Side-chain changes in a minibinder against a Hymenolepis diminuta CS domain-containing protein

The starting design was a 78-residue minibinder modelled against a CS domain-containing protein from Hymenolepis diminuta. All structures and binding outcomes here were computed, and none was measured.

Target sequence: MITTTTTDGEIVEVTLIITGLFVPPNMFGGSKVKGKFAQSERDDETQFIVAYTHGDSNLVIILTERTLDVECKLKNNSGGGHSRLRFPEPIIPGDARYKIKNDTVKLFLPKVDPSQSWVGALTGRGLEEY

Starting binder: NNELDRIVSRFDLMLSVGMLLQEIDESKLSEANKREARRFLNSLARRIERRGRYTKRDLDEMAAAVRARIAELLAEQQ

This is the structural model for those sequences.
């Protein structure tokens, strides 16, 4: 199960708790992998893809301007999870940063419009699941 | 029992794509050639994804093709 917490700001911080995710100290602080999987106009959207693999921990994060799709598979396909979230307003995926550590992924998502507050949209349960 | 014919998931495809994007990003390719390598990877990955059903062989062939393209582009930069 992936638990999420979202903190509003000019840069939105999304914290993903993924119990059992193994990340060796000092090697994979989350800054090393950044990718872009560009699709044609018929596929709608450029995707920003982050992949991490170490031992039994396998993680894929796919960002678009409006969505976050995270999937994690752990030992023997048990544990981890899959979470699909929609942002209330657009972010800039190419400027996103992240940190990956044991049990936790932090995403730092710059807004297209930093003056837009997400507080109203996040009331109650955080980001919309889809 | 042929491991290359094992059916794999979309998760496996996207994991492979992400790892190859990392290889491109960490390569000594120029920025223009990194964009070309990413375009090439995207084309292959889309072709596989459109099948809806794909194997370990499909992913291994994609990886081999991308790595060959990187080597080609590096040679052209000399």
């Amino acid at each position: 199960m992936i638990t999420t917490t979202t903190t509003d700001g000019e840069i939105v911080e999304v914290t993903l708790i993924i119990t059992g995710l193994f990340v060796p100290p000092n090697m994979f602080g989350g800054s090393k992998v950044k990718g872009k999987f560009a699709q044609s106009e018929r596929d709608d959207e450029t995707q920003f893809i982050v992949a991490y693999t170490h031992g039994d921990s396998n993680l894929v994060i796919i960002l678009t301007e409006r969505t976050l799709d995270v999937e994690c598979k752990l030992k023997n396909n048990s544990g981890g999870g899959h979470s699909r979230l929609r942002f209330p307003e657009p972010i800039i995926p190419g400027d996103a940063r992240y940190k990956i550590k044991n049990d936790t992924v932090k995403l730092f998502l710059p807004k297209v419009d930093p003056s837009q507050s997400w507080v109203g949209a996040l009331t109650g349960r955080g980001l919309e699941e889809y | 029992n042929n491991e290359l014919d094992r059916i794999v998931s979309r998760f496996d495809l996207m994991l492979s794509v992400g790892m190859l994007l990392q290889e491109i990003d960490e390569s000594k390719l120029s920025e223009a050639n990194k964009r070309e390598a990413r375009r090439f990877l995207n084309s292959l990955a889309r072709r596989i994804e459109r099948r809806g059903r794909y194997t370990k062989r499909d992913l291994d062939e994609m990886a081999a093709a991308v790595r060959a393209r990187i080597a080609e582009l590096l040679a052209e930069q000399q």

The binder's first helix lay across the target's strands. Phe11 packed against target Asn58, Val60, Glu71 and Lys73, with Leu15 sharing the first two. Met14 touched target Ile49 and Ile62, Leu21 also reached Ile49, and Met19 covered target Ala51 and Thr53. From the second helix, Arg46 formed a salt bridge with target Asp43. Each mutant was built from and compared with the best design so far, called the reference. All swaps were in the binder.

1. Phe11Trp, Met19Glu, Gln22Glu and Arg38Lys together lowered predicted affinity sharply. No reliable pose emerged. Tryptophan may have crowded the phenylalanine's site, and glutamate may have suited target Ala51 and Thr53 less than the nonpolar methionine, but the four swaps could not be separated.

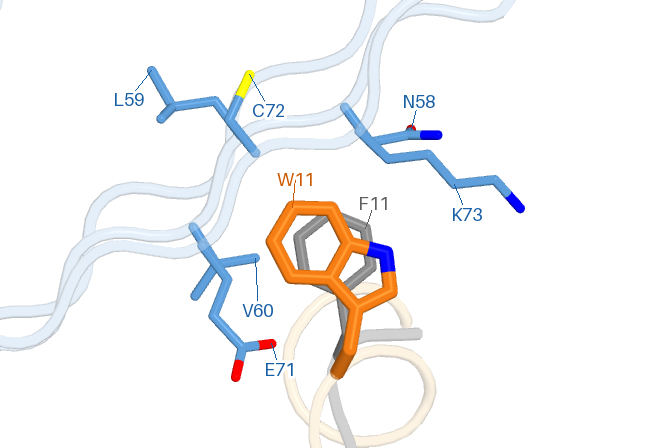
Phe11Trp beside target Asn58, Val60, Glu71 and Lys73, with the old side chain gray, the new one orange and target residues blue. Only one of the repeated predictions is pictured each time, with dashes for its possible hydrogen bonds; the discussion ignores those that don't recur across predictions.

2. With Leu15Phe, Gln22His, Glu26Asp and Arg38Leu, predicted affinity fell steeply. Phe15 kept leucine's contacts and added target Ala51 and Thr53. His22 packed on target Val50 and Ala51 and hydrogen-bonded to the latter's backbone, where glutamine had made only glancing contact. Positions 26 and 38 stayed peripheral. These added contacts did not explain the fall.

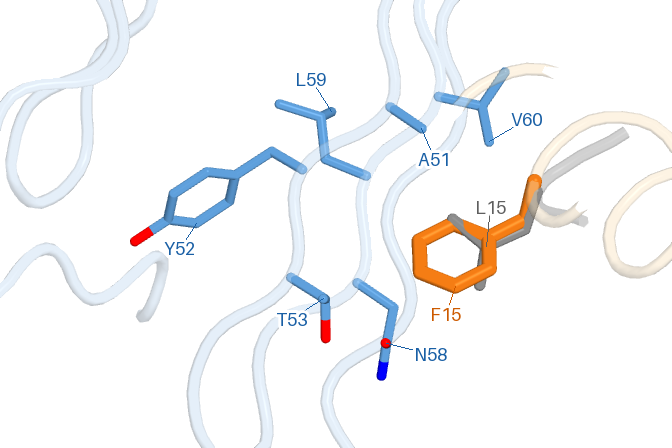
Leu15Phe with target Ala51, Thr53, Asn58 and Val60.

3. Phe11Leu, Leu15Gln, Leu21Asp and Gln22Phe brought a large drop in predicted affinity. The binder could not be placed with confidence. A smaller residue at 11 and polar ones at 15 and 21 plausibly weakened the nonpolar packing over target Val60 and Ile49.

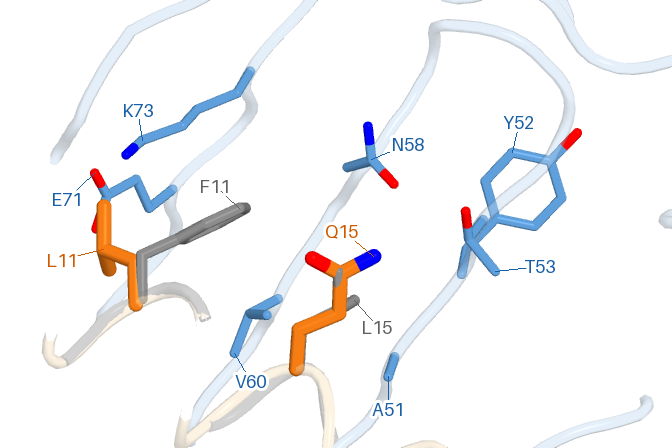
Phe11Leu and Leu15Gln, laid onto the reference pose, near target Asn58, Val60, Glu71 and Lys73.

4. Predicted affinity rose with Asn42Ala alone. On the second helix, asparagine had made no lasting target contact, whereas alanine packed against target Glu41 and Arg42. Its small methyl group and preference for helices may have let this helix settle closer. This mutant became the reference.

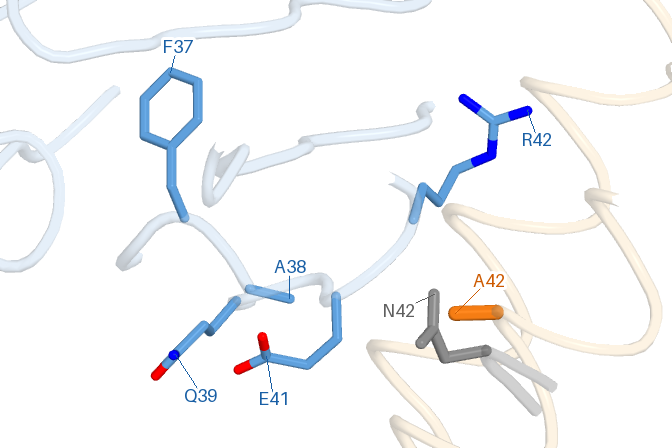
Asn42Ala near target Gln39, Glu41 and Arg42.

5. Arg10Lys, Phe11Leu and Arg39Asn sent predicted affinity far down. There was no dependable pose. Lysine retained the positive charge that had sat close to target Arg42, while the other swaps removed the ring at 11 and the arginine that had packed on target Glu41. Either loss could have mattered.

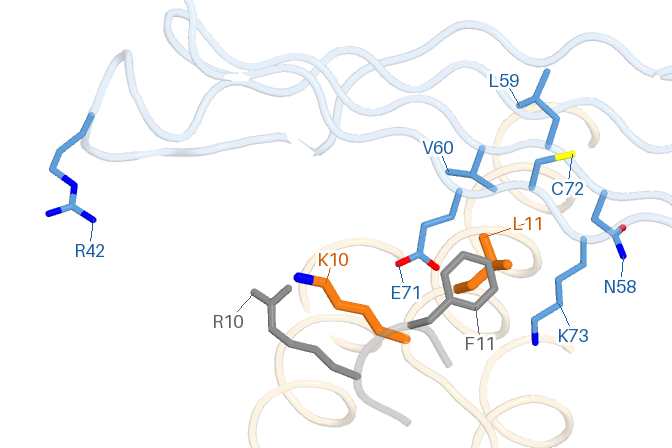
Phe11Leu and Arg10Lys with target Arg42, Asn58, Val60 and Lys73.

6. For Met14Arg, Leu15Phe and Leu21Ala, predicted affinity was much lower. The pose shifted. Arg14 traded methionine's packing on target Arg42 and Val60 for contact with Ile62 and a salt bridge to Asp69. Phe15 gained target Tyr52 but lost Asn58, and Ala21 gave up target Gln39, Ser40 and Ile49. Binder Met19 also left target Thr53, and binder Glu49 lost its salt bridge to target Arg42. The rearrangement apparently cost more than it gained.

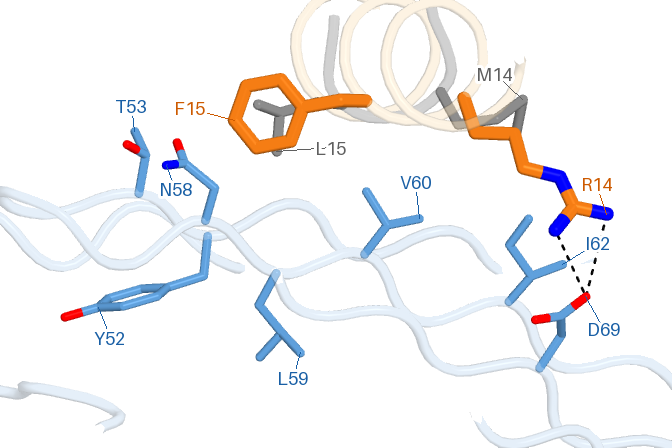
Leu15Phe and Met14Arg with target Tyr52, Val60, Ile62 and Asp69.

7. Combining Phe11Gln, Gly18Asp, Arg38Gln and Ala42Tyr cut predicted affinity heavily. No convincing complex formed in the model. Besides the loss of the ring at 11, bulk may have been a problem: aspartate replaced a glycine that had brushed target Ile49 and Ala51, and tyrosine replaced the compact Ala42.

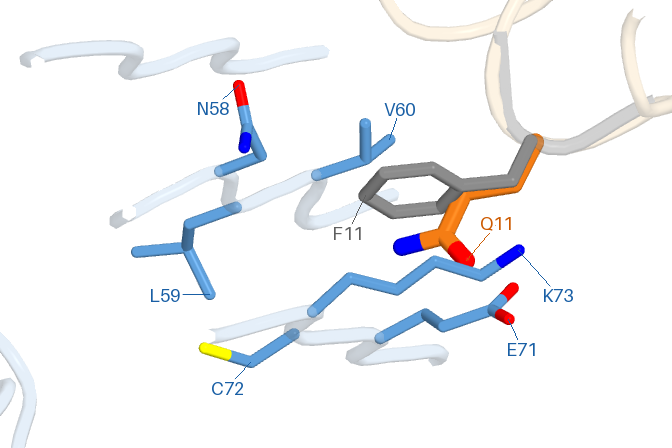
Phe11Gln, laid onto the reference pose, among target Asn58, Val60, Glu71 and Lys73.

8. Leu15Tyr by itself caused a steep fall in predicted affinity. Leucine had fitted against target Ala51, Thr53, Asn58 and Val60, but tyrosine gave no trustworthy pose. The site probably accommodated a large, rigid ring poorly, which would also fit both earlier Leu15Phe mutants.

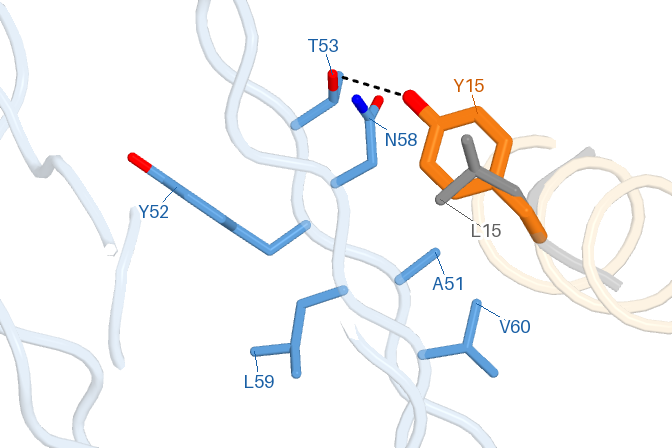
Leu15Tyr with target Ala51, Thr53, Asn58 and Val60.

9. Predicted affinity dropped far with Met14Gln, Leu15Phe and Ala42Asn. Gln14 hydrogen-bonded to target Arg42 and Gln47 and touched Ile62 instead of Val60. Phe15 kept leucine's partners, while Asn42 bonded to target Ser40 in place of alanine's packing. Binder Leu21 lost its hold on target Gln39, Ser40 and Ile49. The new hydrogen bonds seemingly did not make up for the disturbed packing.

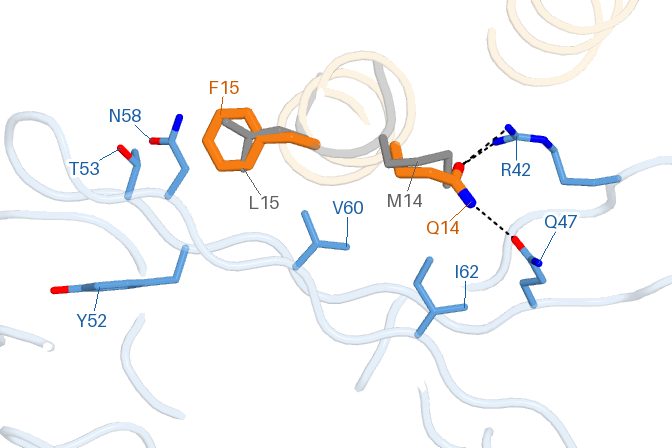
Leu15Phe and Met14Gln with target Arg42, Gln47, Val60 and Ile62.

10. Met14Arg, Asp25Gln and Ser43Arg together raised predicted affinity. Arg14 kept methionine's contact with target Val60, added Ile62 and formed a salt bridge with Asp69. Arginine's long stem can pack on nonpolar residues while its tip reaches an acid. Gln25 rested on target Ala38, which aspartate had only grazed, and position 43 still made no steady contact. Binder Arg10 was also no longer close to the like-charged target Arg42. No swap could be credited alone, but the contrast with mutant 6 suggested that Arg14 depended on its neighbours. All three were carried forward in the new reference.

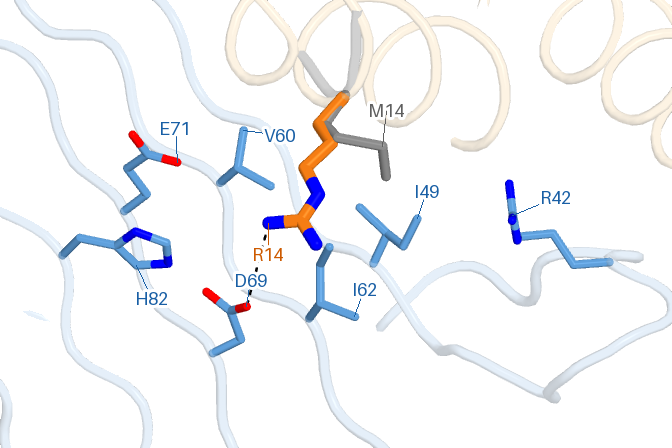
Met14Arg with target Val60, Ile62, Asp69 and Glu71.

11. The single swap Phe11Tyr lowered predicted affinity greatly. Tyrosine kept phenylalanine's partners, added target Cys72, and hydrogen-bonded to target Asn58 and the backbone at Asn58 and Leu59. However, binder Arg14 lost target Val60. Burying a hydroxyl may have cost more than those bonds repaid, though the contacts alone did not account for so large a fall.

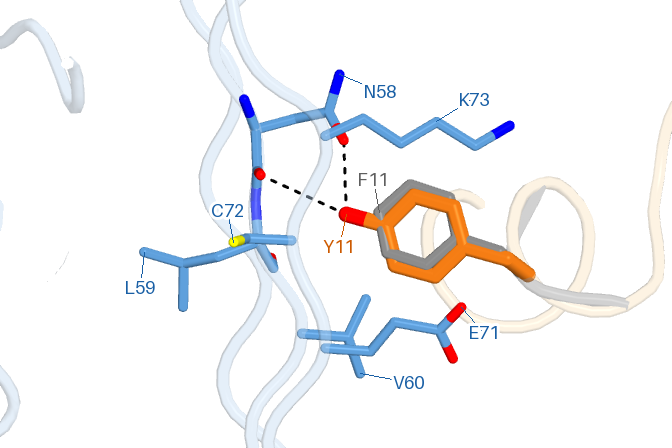
Phe11Tyr with target Asn58, Leu59, Val60 and Cys72.

12. After Leu15Phe, Met19Arg and Gln25Val, predicted affinity fell a long way. The pose was uncertain. Position 15 again carried a ring, a charge replaced the methionine over target Ala51 and Thr53, and valine was shorter and less suited to a helix than the glutamine that had reached target Ala38.

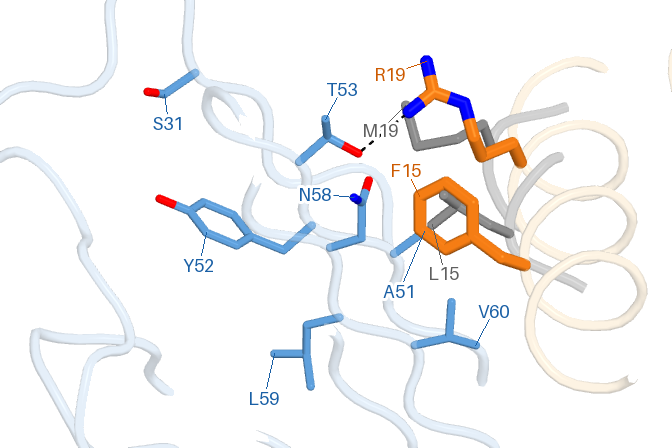
Leu15Phe and Met19Arg near target Ala51, Thr53, Asn58 and Val60.

13. Ser9Ala, Phe11Tyr, Glu26Pro and Arg38Leu left predicted affinity far below the reference. No pose was credible. Tyr11 had already been costly alone. In addition, proline could have distorted the first helix where Glu26 had touched target Lys32, and leucine could not keep Arg38's salt bridge to target Glu41.

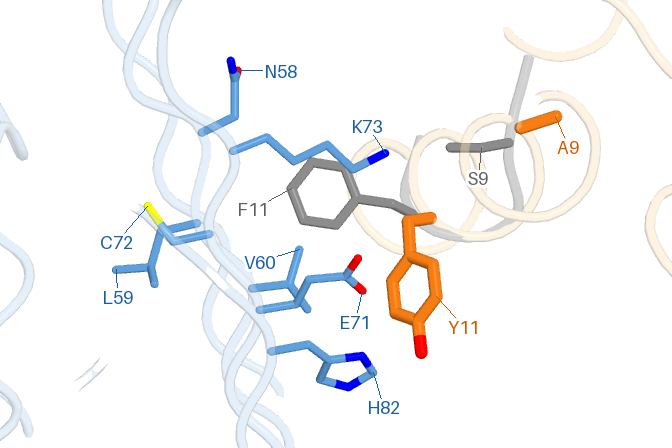
Phe11Tyr and Ser9Ala, laid onto the reference pose, near target Asn58, Val60 and Lys73.

14. A large fall in predicted affinity followed Met19Leu, Leu21Gly, Arg38Lys and Arg39Ser. The binder's placement became unreliable. Glycine removed the side chain resting on target Gln39, Ser40 and Ile49 and may have loosened the helix. Both arginines touching target Glu41 changed too, so the effect of Leu19 remained unknown.

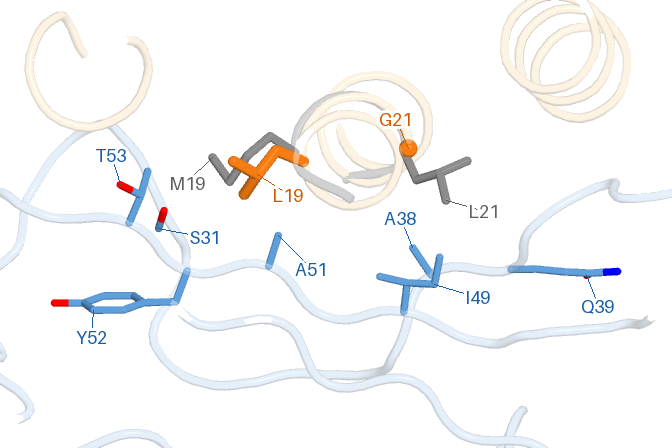
Met19Leu and Leu21Gly, laid onto the reference pose, near target Gln39, Ile49, Ala51 and Thr53.

15. With Ser9Ala, Leu15Ile and Gln22Asp, predicted affinity went down sharply. No confident placement was found. Isoleucine branches closer to the backbone than leucine and may have fitted target Asn58 and Val60 less well. Aspartate also introduced a charge near target Ala38, Ala51 and Tyr98.

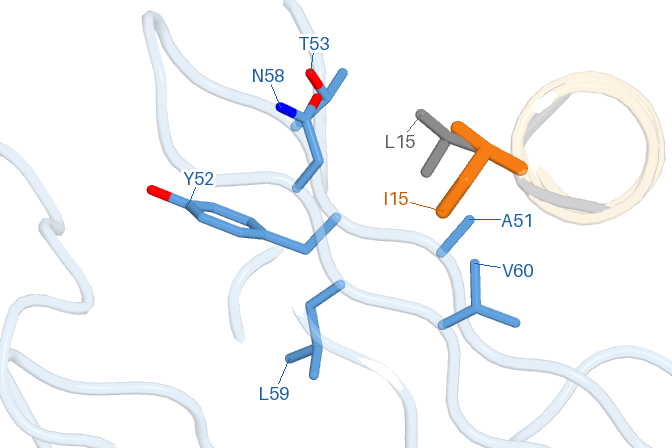
Leu15Ile, laid onto the reference pose, with target Ala51, Asn58 and Val60.

16. Asn2Pro, Leu21Ala, Gln22Met and Glu26Asp increased predicted affinity. Met22 packed on target Val50 and Ala51, a nonpolar patch that glutamine had scarcely engaged. Ala21 only skimmed leucine's former partners, Asp26 lost target Lys32, and position 2 remained out of contact. Binder Arg14 left target Ile62, Leu15 left target Ala51, and Arg38 lost its salt bridge. Methionine's packing plausibly outweighed these losses, although it was not tested alone. This mutant became the reference.

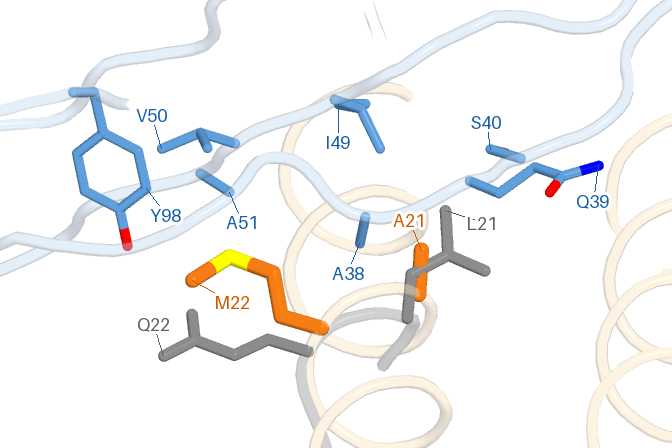
Gln22Met and Leu21Ala with target Gln39, Ile49, Val50 and Ala51.

Mutant 16 was the best design overall, combining the swaps from mutants 4, 10 and 16. Its predicted affinity was far above that of the starting design, and its interface was modelled with confidence.

Final binder: NPELDRIVSRFDLRLSVGMLAMEIQDSKLSEANKREARRFLARLARRIERRGRYTKRDLDEMAAAVRARIAELLAEQQ

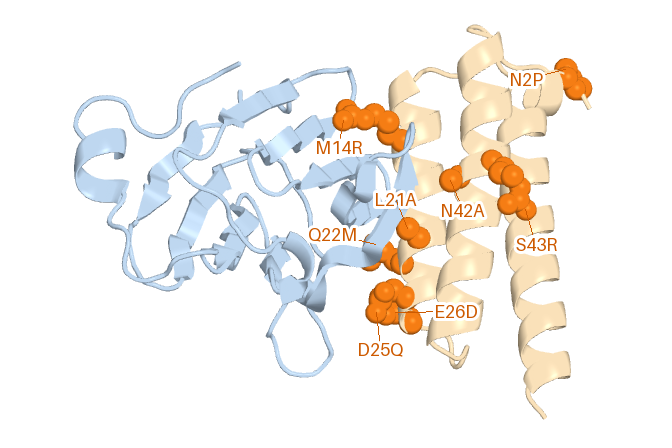
The final complex, with the target pale blue, the binder pale orange and side chains that differ from the start as orange spheres.

The predictions favored a nonpolar core on the binder's first helix: Phe11 against target Asn58, Val60, Glu71 and Lys73, Leu15 against Asn58 and Val60, and flexible methionines at 19 and 22 over target Val50, Ala51 and Thr53. Around it, the best design paired binder Arg14 with target Asp69 and Glu71, and binder Glu49 with target Arg42. Binder Gln25 and Arg38 rested on target Ala38 and Gln39 respectively, and a small alanine was favored at binder position 42, against target Glu41.

The clearest things to avoid were tyrosines at 11 and 15, each costly by itself. Every other replacement at those positions, and charges at 19 or 22, also appeared only in mutants with much lower predicted affinity, though always alongside other swaps. Extra contacts or hydrogen bonds were no guarantee of a predicted gain, whereas every improvement kept Phe11, Leu15 and Met19 in place.